# Substitutions in a minibinder against putative ComF operon protein 2

The target is putative ComF operon protein 2 from Aneurinibacillus, possibly a single domain of it.

Target sequence: MKMVNVLEEIAWEVLNEHWDHLDLLCKCEQCKGDVYALMMNALPPRYVTTDAGRVFIKVEFMNEQSLTNVLCQLAKAAEIVAVKPSHPLPNPDLPTVVE

Starting binder: SRERLERLYRLARFIESIAKELLEIFIDKGPEEVIEVAEELIDYIDDDDHPDIREFFEEVVEFLEENPDPLSEEDFEEFLEELIEEIIERALRR

In silico complex, binder last:
Amino acid sequence: MKMVNVLEEIAWEVLNEHWDHLDLLCKCEQCKGDVYALMMNALPPRYVTTDAGRVFIKVEFMNEQSLTNVLCQLAKAAEIVAVKPSHPLPNPDLPTVVE
Amino acid sequence: SRERLERLYRLARFIESIAKELLEIFIDKGPEEVIEVAEELIDYIDDDDHPDIREFFEEVVEFLEENPDPLSEEDFEEFLEELIEEIIERALRR
Repeated sequence: MKMVNVLEEIAWEVLNEHWDHLDLLCKCEQCKGDVYALMMNALPPRYVTTDAGRVFIKVEFMNEQSLTNVLCQLAKAAEIVAVKPSHPLPNPDLPTVVE
Repeated sequence: SRERLERLYRLARFIESIAKELLEIFIDKGPEEVIEVAEELIDYIDDDDHPDIREFFEEVVEFLEENPDPLSEEDFEEFLEELIEEIIERALRR
């Protein structure tokens, strides 16, 4: 039995679709991973154990209300990372806020 | 418009993701399981809300019922690729 959280694929695809348009100072792989992790931690998981379940959940997310929640979490995660990146900023003249 | 283009792009990526799932089911369990899954989704999807998505599943069922023996995974994959293009072209022309 293979149990998967379908939100992993959905959130990843939504992140990639919008990534280039996000207003972040740094768009490196670490910052992208930080946004993705924050999205995943804020989204209720959708675990399934069957192939039909995987398809059913993906079809559910064609619904605009369900997708809007994912987009909302993307926007919130992007704001968090924009204010507090996990690594030093490439411009040493900019302050780095930690804590 | 930009909004229309974004909706078409999202539709295309969504249907491609679903097609990949159906291909995996076909490979793992065969065409009968694909038909069963697709028919369940057809019953779930409201025709007024998502006609393009419902049409996708309906055409998958029709194809598999009309081509029962023997159908290779390559033949099914080719069908899915052609169907995706057709659905997107219809949505674009809308």

All structures and binding changes here are computational predictions rather than experimental observations.

## Round 1

The binder takes R to H at position 7, V to E at 37 and F to R at 57. Against the starting design, the first reference, this is predicted to be deleterious, and the binder cannot be placed reliably. V37 in helix 2 had touched target A52 and V55, and F57 in helix 3 target V55 and V59, so charge probably suits that nonpolar surface poorly. R7 in helix 1 had only grazed the target.

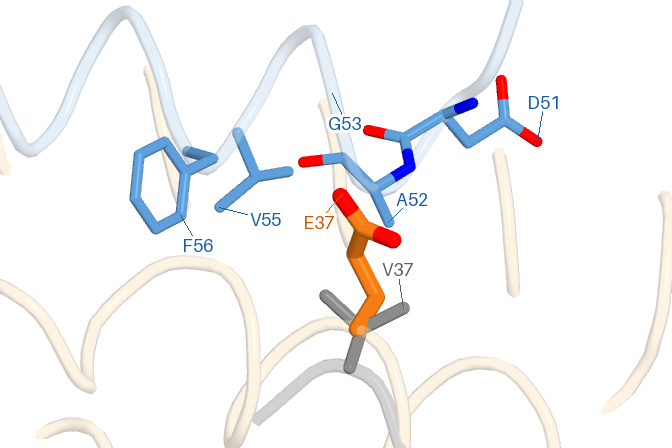
V37E overlaid on the earlier pose near target A52, V55 and F56, with the old side chain gray, the new one orange and target residues blue. Only one of the repeated predictions is pictured each time, with dashes for its possible hydrogen bonds; some don't hold up in repeat predictions, and the text doesn't count them.

## Round 2

F to L at position 57, alone, is predicted to be deleterious. The binding mode becomes uncertain, suggesting that a smaller hydrophobic side chain cannot replace the ring against target V55 and V59.

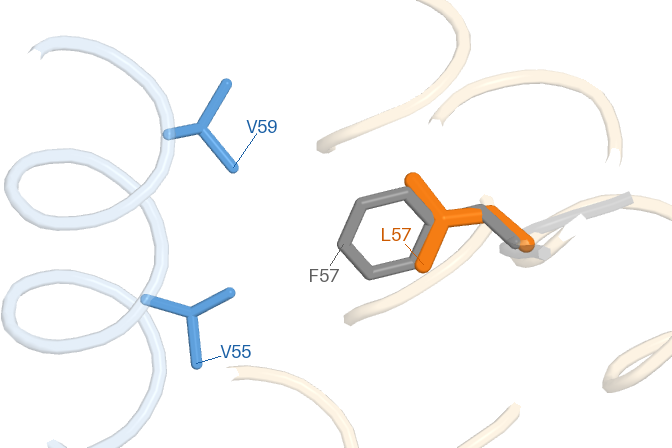
F57L beside target V55 and V59.

## Round 3

R to L at position 10, K to R at 29 and I to M at 45 are together predicted to be neutral, so the reference stays. In helix 1, L10 trades a salt bridge with target E17 for packing against target E17, H18 and L67, possibly an even exchange. R29 keeps the salt bridge to target D51, and loop residue M45 still touches target V59.

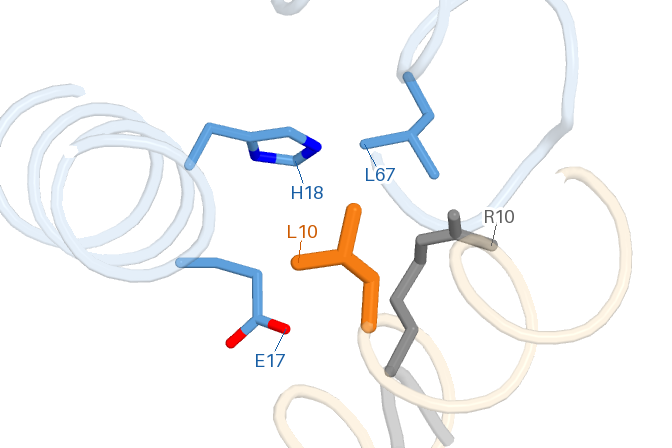
R10L with target E17, H18 and L67.

## Round 4

The prediction for L to M at position 41 with F to W at 57 is deleterious. No dependable pose emerges. L41 in helix 2 had rested on target V55, F56 and V59, sharing both valines with binder F57. Tryptophan may be too bulky here, though its effect is not isolated.

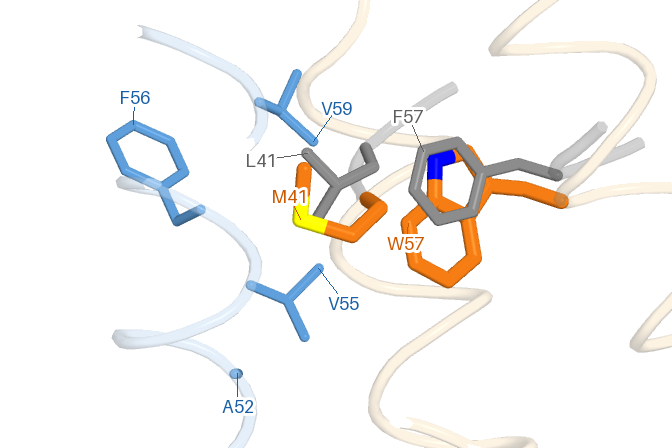
L41M and F57W near target A52, V55, F56 and V59.

## Round 5

R to A at position 10 and E to W at 21, both in helix 1, are predicted to be deleterious. The pair removes the groups that formed salt bridges with target E17, R54 and K58, which may explain why the binder's placement becomes uncertain.

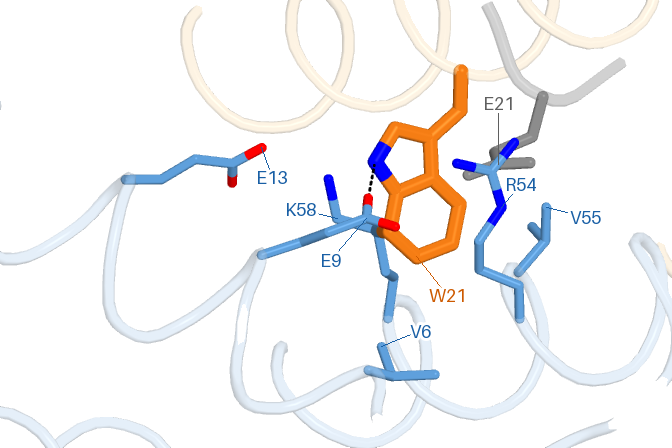
E21W among target E9, R54, V55 and K58.

## Round 6

E to R at position 6 with H to M at 50 is predicted to be beneficial, and both enter the reference. Position 6 in helix 1 has no consistent target contact before or after, while loop position 50 touches target M62 in both designs. A more hydrophobic partner for M62, or positive charge near an acidic target, could help, but the contacts do not settle it.

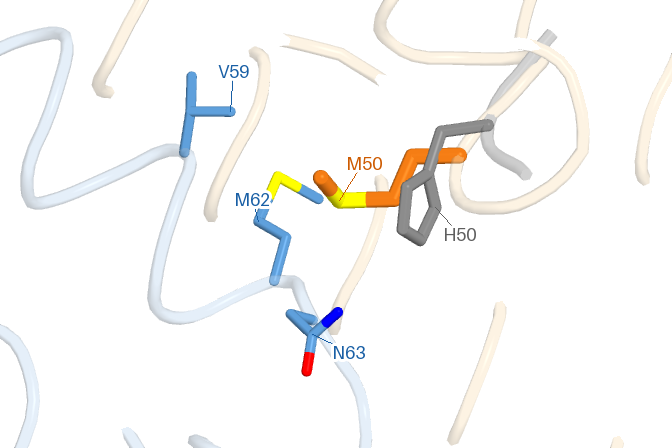
H50M near target V59, M62 and N63.

## Round 7

A neutral result is predicted for E to R at position 24 in helix 1, and it is not kept. The glutamate had no persistent partner. The arginine sits near the like charge of target R54, and binder K29 loses its salt bridge to target D51.

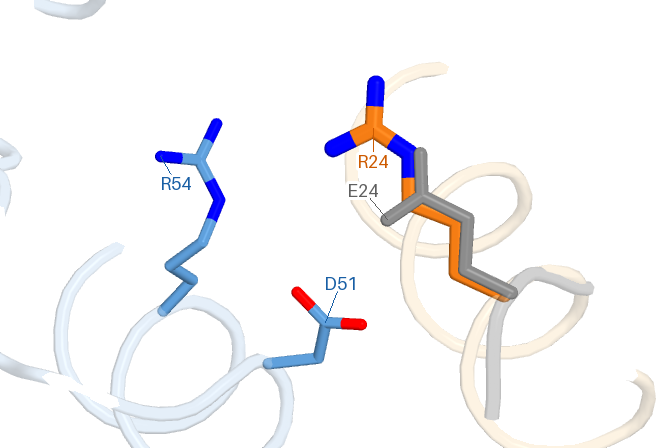
E24R near target D51 and R54.

## Round 8

E to D at position 21 is predicted to be beneficial and updates the reference. The shorter acid keeps the salt bridges to target R54 and K58 and, in this model, no longer approaches target E9. Retaining attraction while easing repulsion is a plausible explanation.

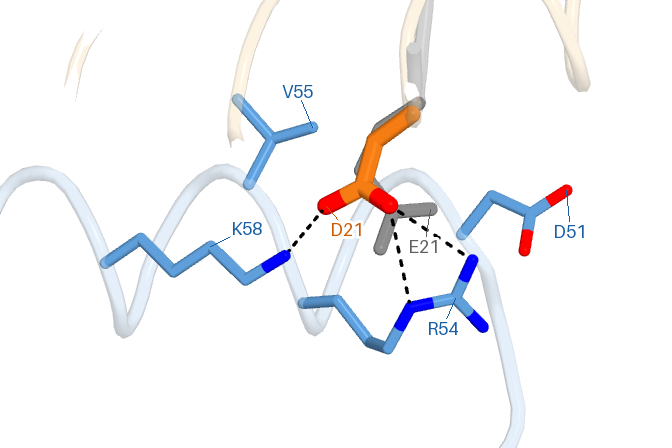
E21D with target D51, R54, V55 and K58.

## Round 9

Combining F to L at position 14, E to Q at 24 and E to V at 40 is predicted to be deleterious. F14 in helix 1 had lain against target F61 and M62; leucine touches K58 and M62 but loses the aromatic partner. Q24 gives up the salt bridge that E24 makes with target R54 in the current reference. Either loss could matter, while position 40 in helix 2 still touches target F56.

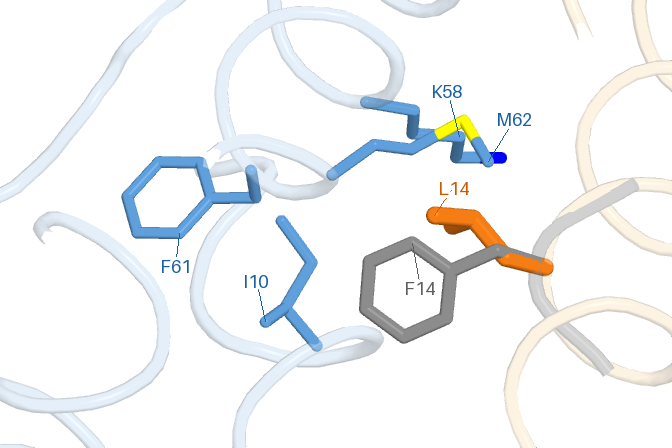
F14L near target I10, K58, F61 and M62.

## Round 10

R to D at position 10 and I to V at 53 give a deleterious prediction. D10 gains a hydrogen bond to target H18 but faces target E17 with a like charge where there was a salt bridge, the likelier cost. V53 in helix 3 retains target M62 and adds V59.

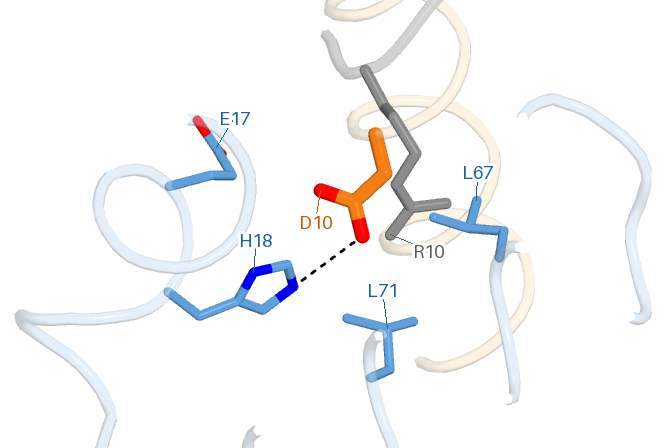
D10 replacing R10 near target E17, H18, L67 and L71.

## Round 11

S to E at position 17 with F to A at 57 is predicted to be strongly deleterious, and no trustworthy complex results. S17 in helix 1 had hydrogen-bonded to target E9 and K58, and a longer, acidic side chain might repel E9. Alanine also strips away the ring that covered target V55 and V59.

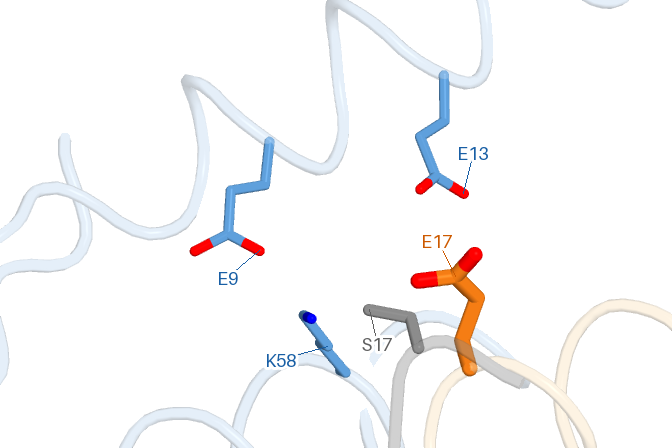
S17E near target E9, E13 and K58.

## Round 12

Y to F at position 44 in helix 2 is predicted to be neutral, leaving the reference unchanged. Tyrosine lay against target F56 and V59, whereas phenylalanine only brushes V59, so these contacts seem to contribute little.

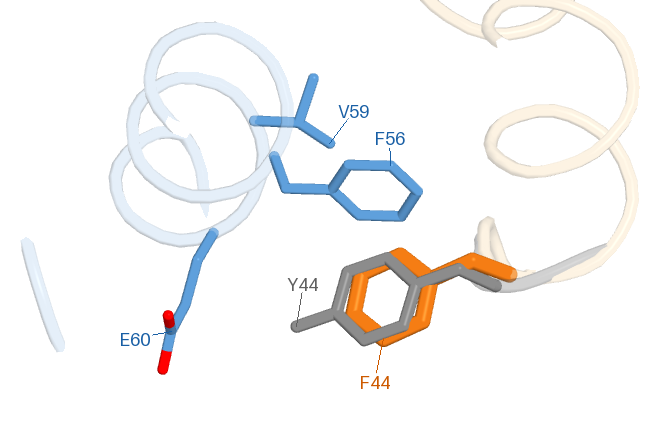
Y44F near target F56, V59 and E60.

## Round 13

For L to A at position 41, the prediction is neutral, and leucine stays. Alanine abandons target V55 and V59 and scarcely reaches F56. Binder V37 picks up target V55, perhaps compensating.

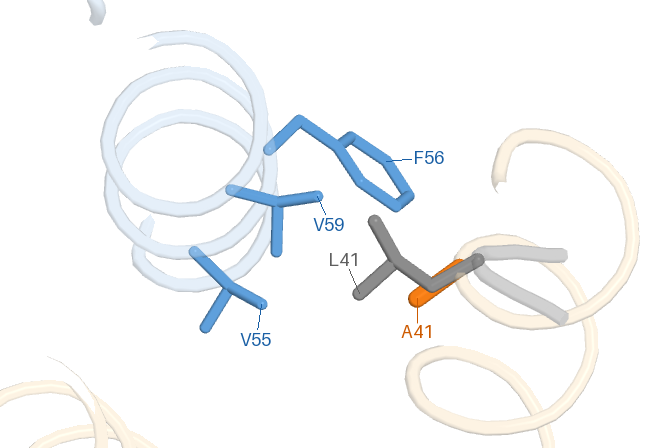
L41A beside target V55, F56 and V59.

## Round 14

E to V at position 40, L to I at 41 and M to Y at 50 are predicted to be strongly deleterious. V40 leaves target F56, I41 loses target V59, and Y50 only skims target N63 instead of resting on M62. Since position 41 tolerates alanine, losing M62 is a reasonable suspect, though untested alone.

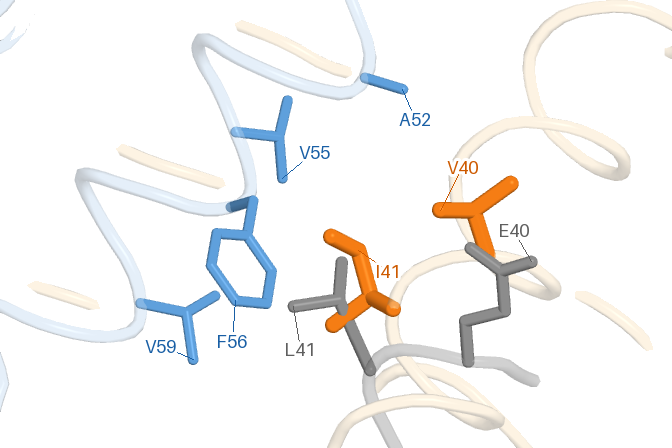
L41I and E40V near target A52, V55, F56 and V59.

## Round 15

E to R at position 24, now alongside D21, is predicted to be beneficial and joins the reference. The glutamate paired with target R54 but sat near target D51. Arginine reverses those relationships and also packs against D51. That salt bridge was absent in round 7, so the shorter neighbour at 21 may be what lets it form.

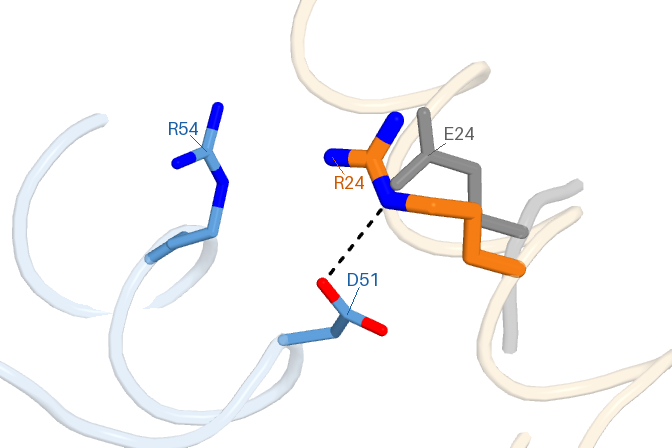
E24R with target D51 and R54.

## Round 16

A strongly deleterious effect is predicted for R to Q at position 10, R to K at 24 and E to Y at 40. Q10 loses both packing and a salt bridge with target E17, keeping only L67. K24 retains arginine's partners and Y40 still touches target F56, which points tentatively to position 10.

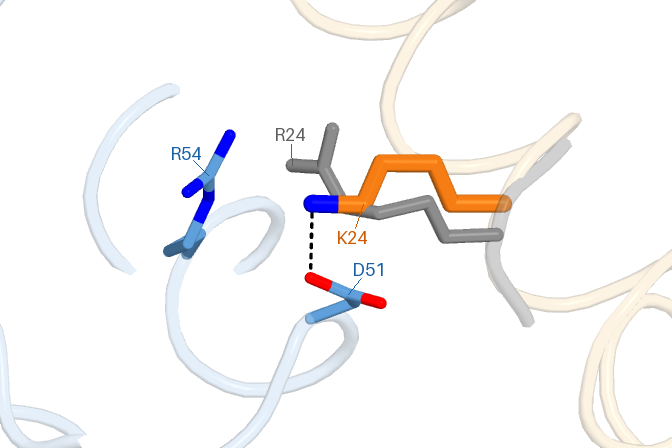
R24K near target D51 and R54.

## Round 17

R to M at position 10, E to K at 16 and D to R at 28, all in helix 1, are predicted to be beneficial and are carried forward. M10 gives up the salt bridge to target E17 and lies across target V14, E17 and H18, while binder Y9 and R13 gain packing on E17. R28 turns a like-charge approach to target D51 into a salt bridge. Position 16 has no lasting contact either way.

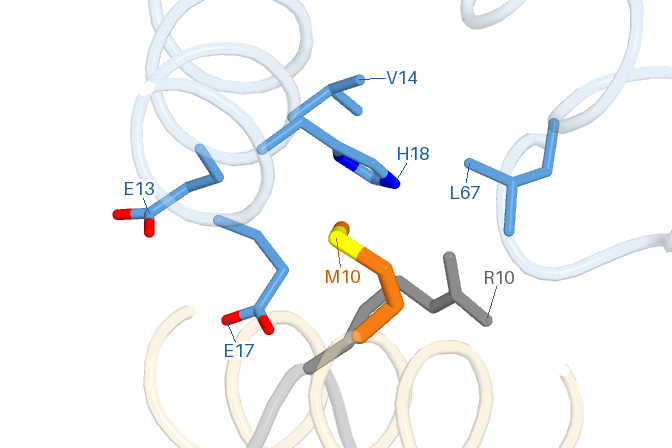
R10M among target E13, V14, E17, H18 and L67.

## Round 18

M to R at position 10, alone, is predicted to be strongly deleterious, so methionine remains. Arginine regains the salt bridge to target E17 but loses V14 and H18, and binder R13 stops packing against target N16 and E17. In this background, close packing appears to be worth more than the charge pair.

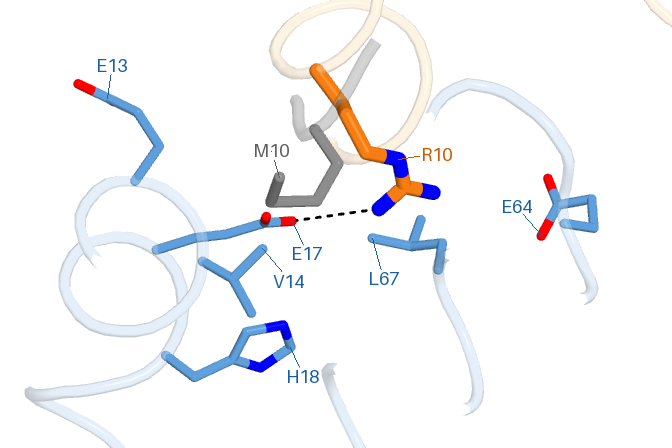
M10R among target E13, V14, E17, H18, E64 and L67.

## What the predictions favor

The best design comes from round 17. It has a confidently modelled interface and is predicted to bind far better than the start.

Final binder: SRERLRRLYMLARFIKSIAKDLLRIFIRKGPEEVIEVAEELIDYIDDDDMPDIREFFEEVVEFLEENPDPLSEEDFEEFLEELIEEIIERALRR

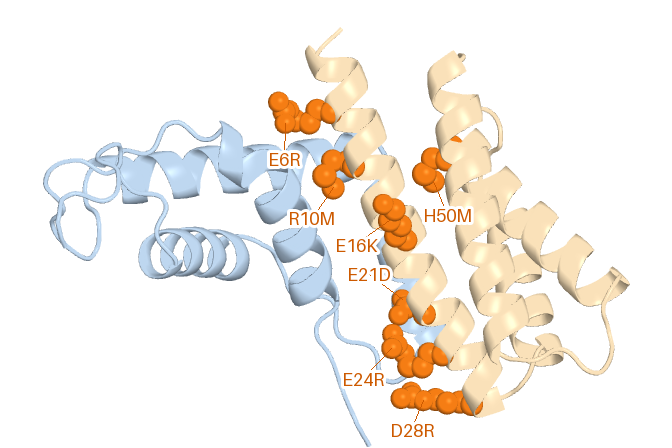
The final complex, with the target pale blue, the binder pale orange and side chains that differ from the start as orange spheres.

Along binder helix 1, the predictions favor methionine at 10 against target V14, E17 and H18, a short acid at 21 for target R54 and K58, and, with D21 present, arginine at 24 for target D51. R28 also pairs with D51, though it was never tested alone. In the final model, binder R13 forms salt bridges with target E13 and E17, and the small, polar S17 hydrogen-bonds to target K58.

The target's hydrophobic surface appears to want phenylalanine at binder 57, over target V55 and V59. With less direct support, it suits an aromatic ring at 14 against target F61 and M62, and methionine at 50 against M62. Binder positions 41 and 44 tolerate alanine and phenylalanine, respectively.

The clearest things to avoid are leucine at 57, where every other replacement also appears in a deleterious variant, and arginine at 10 in the final background. Combined substitutions also caution against acids at binder 10, 17 and 37, tryptophan at 21 and tyrosine at 50.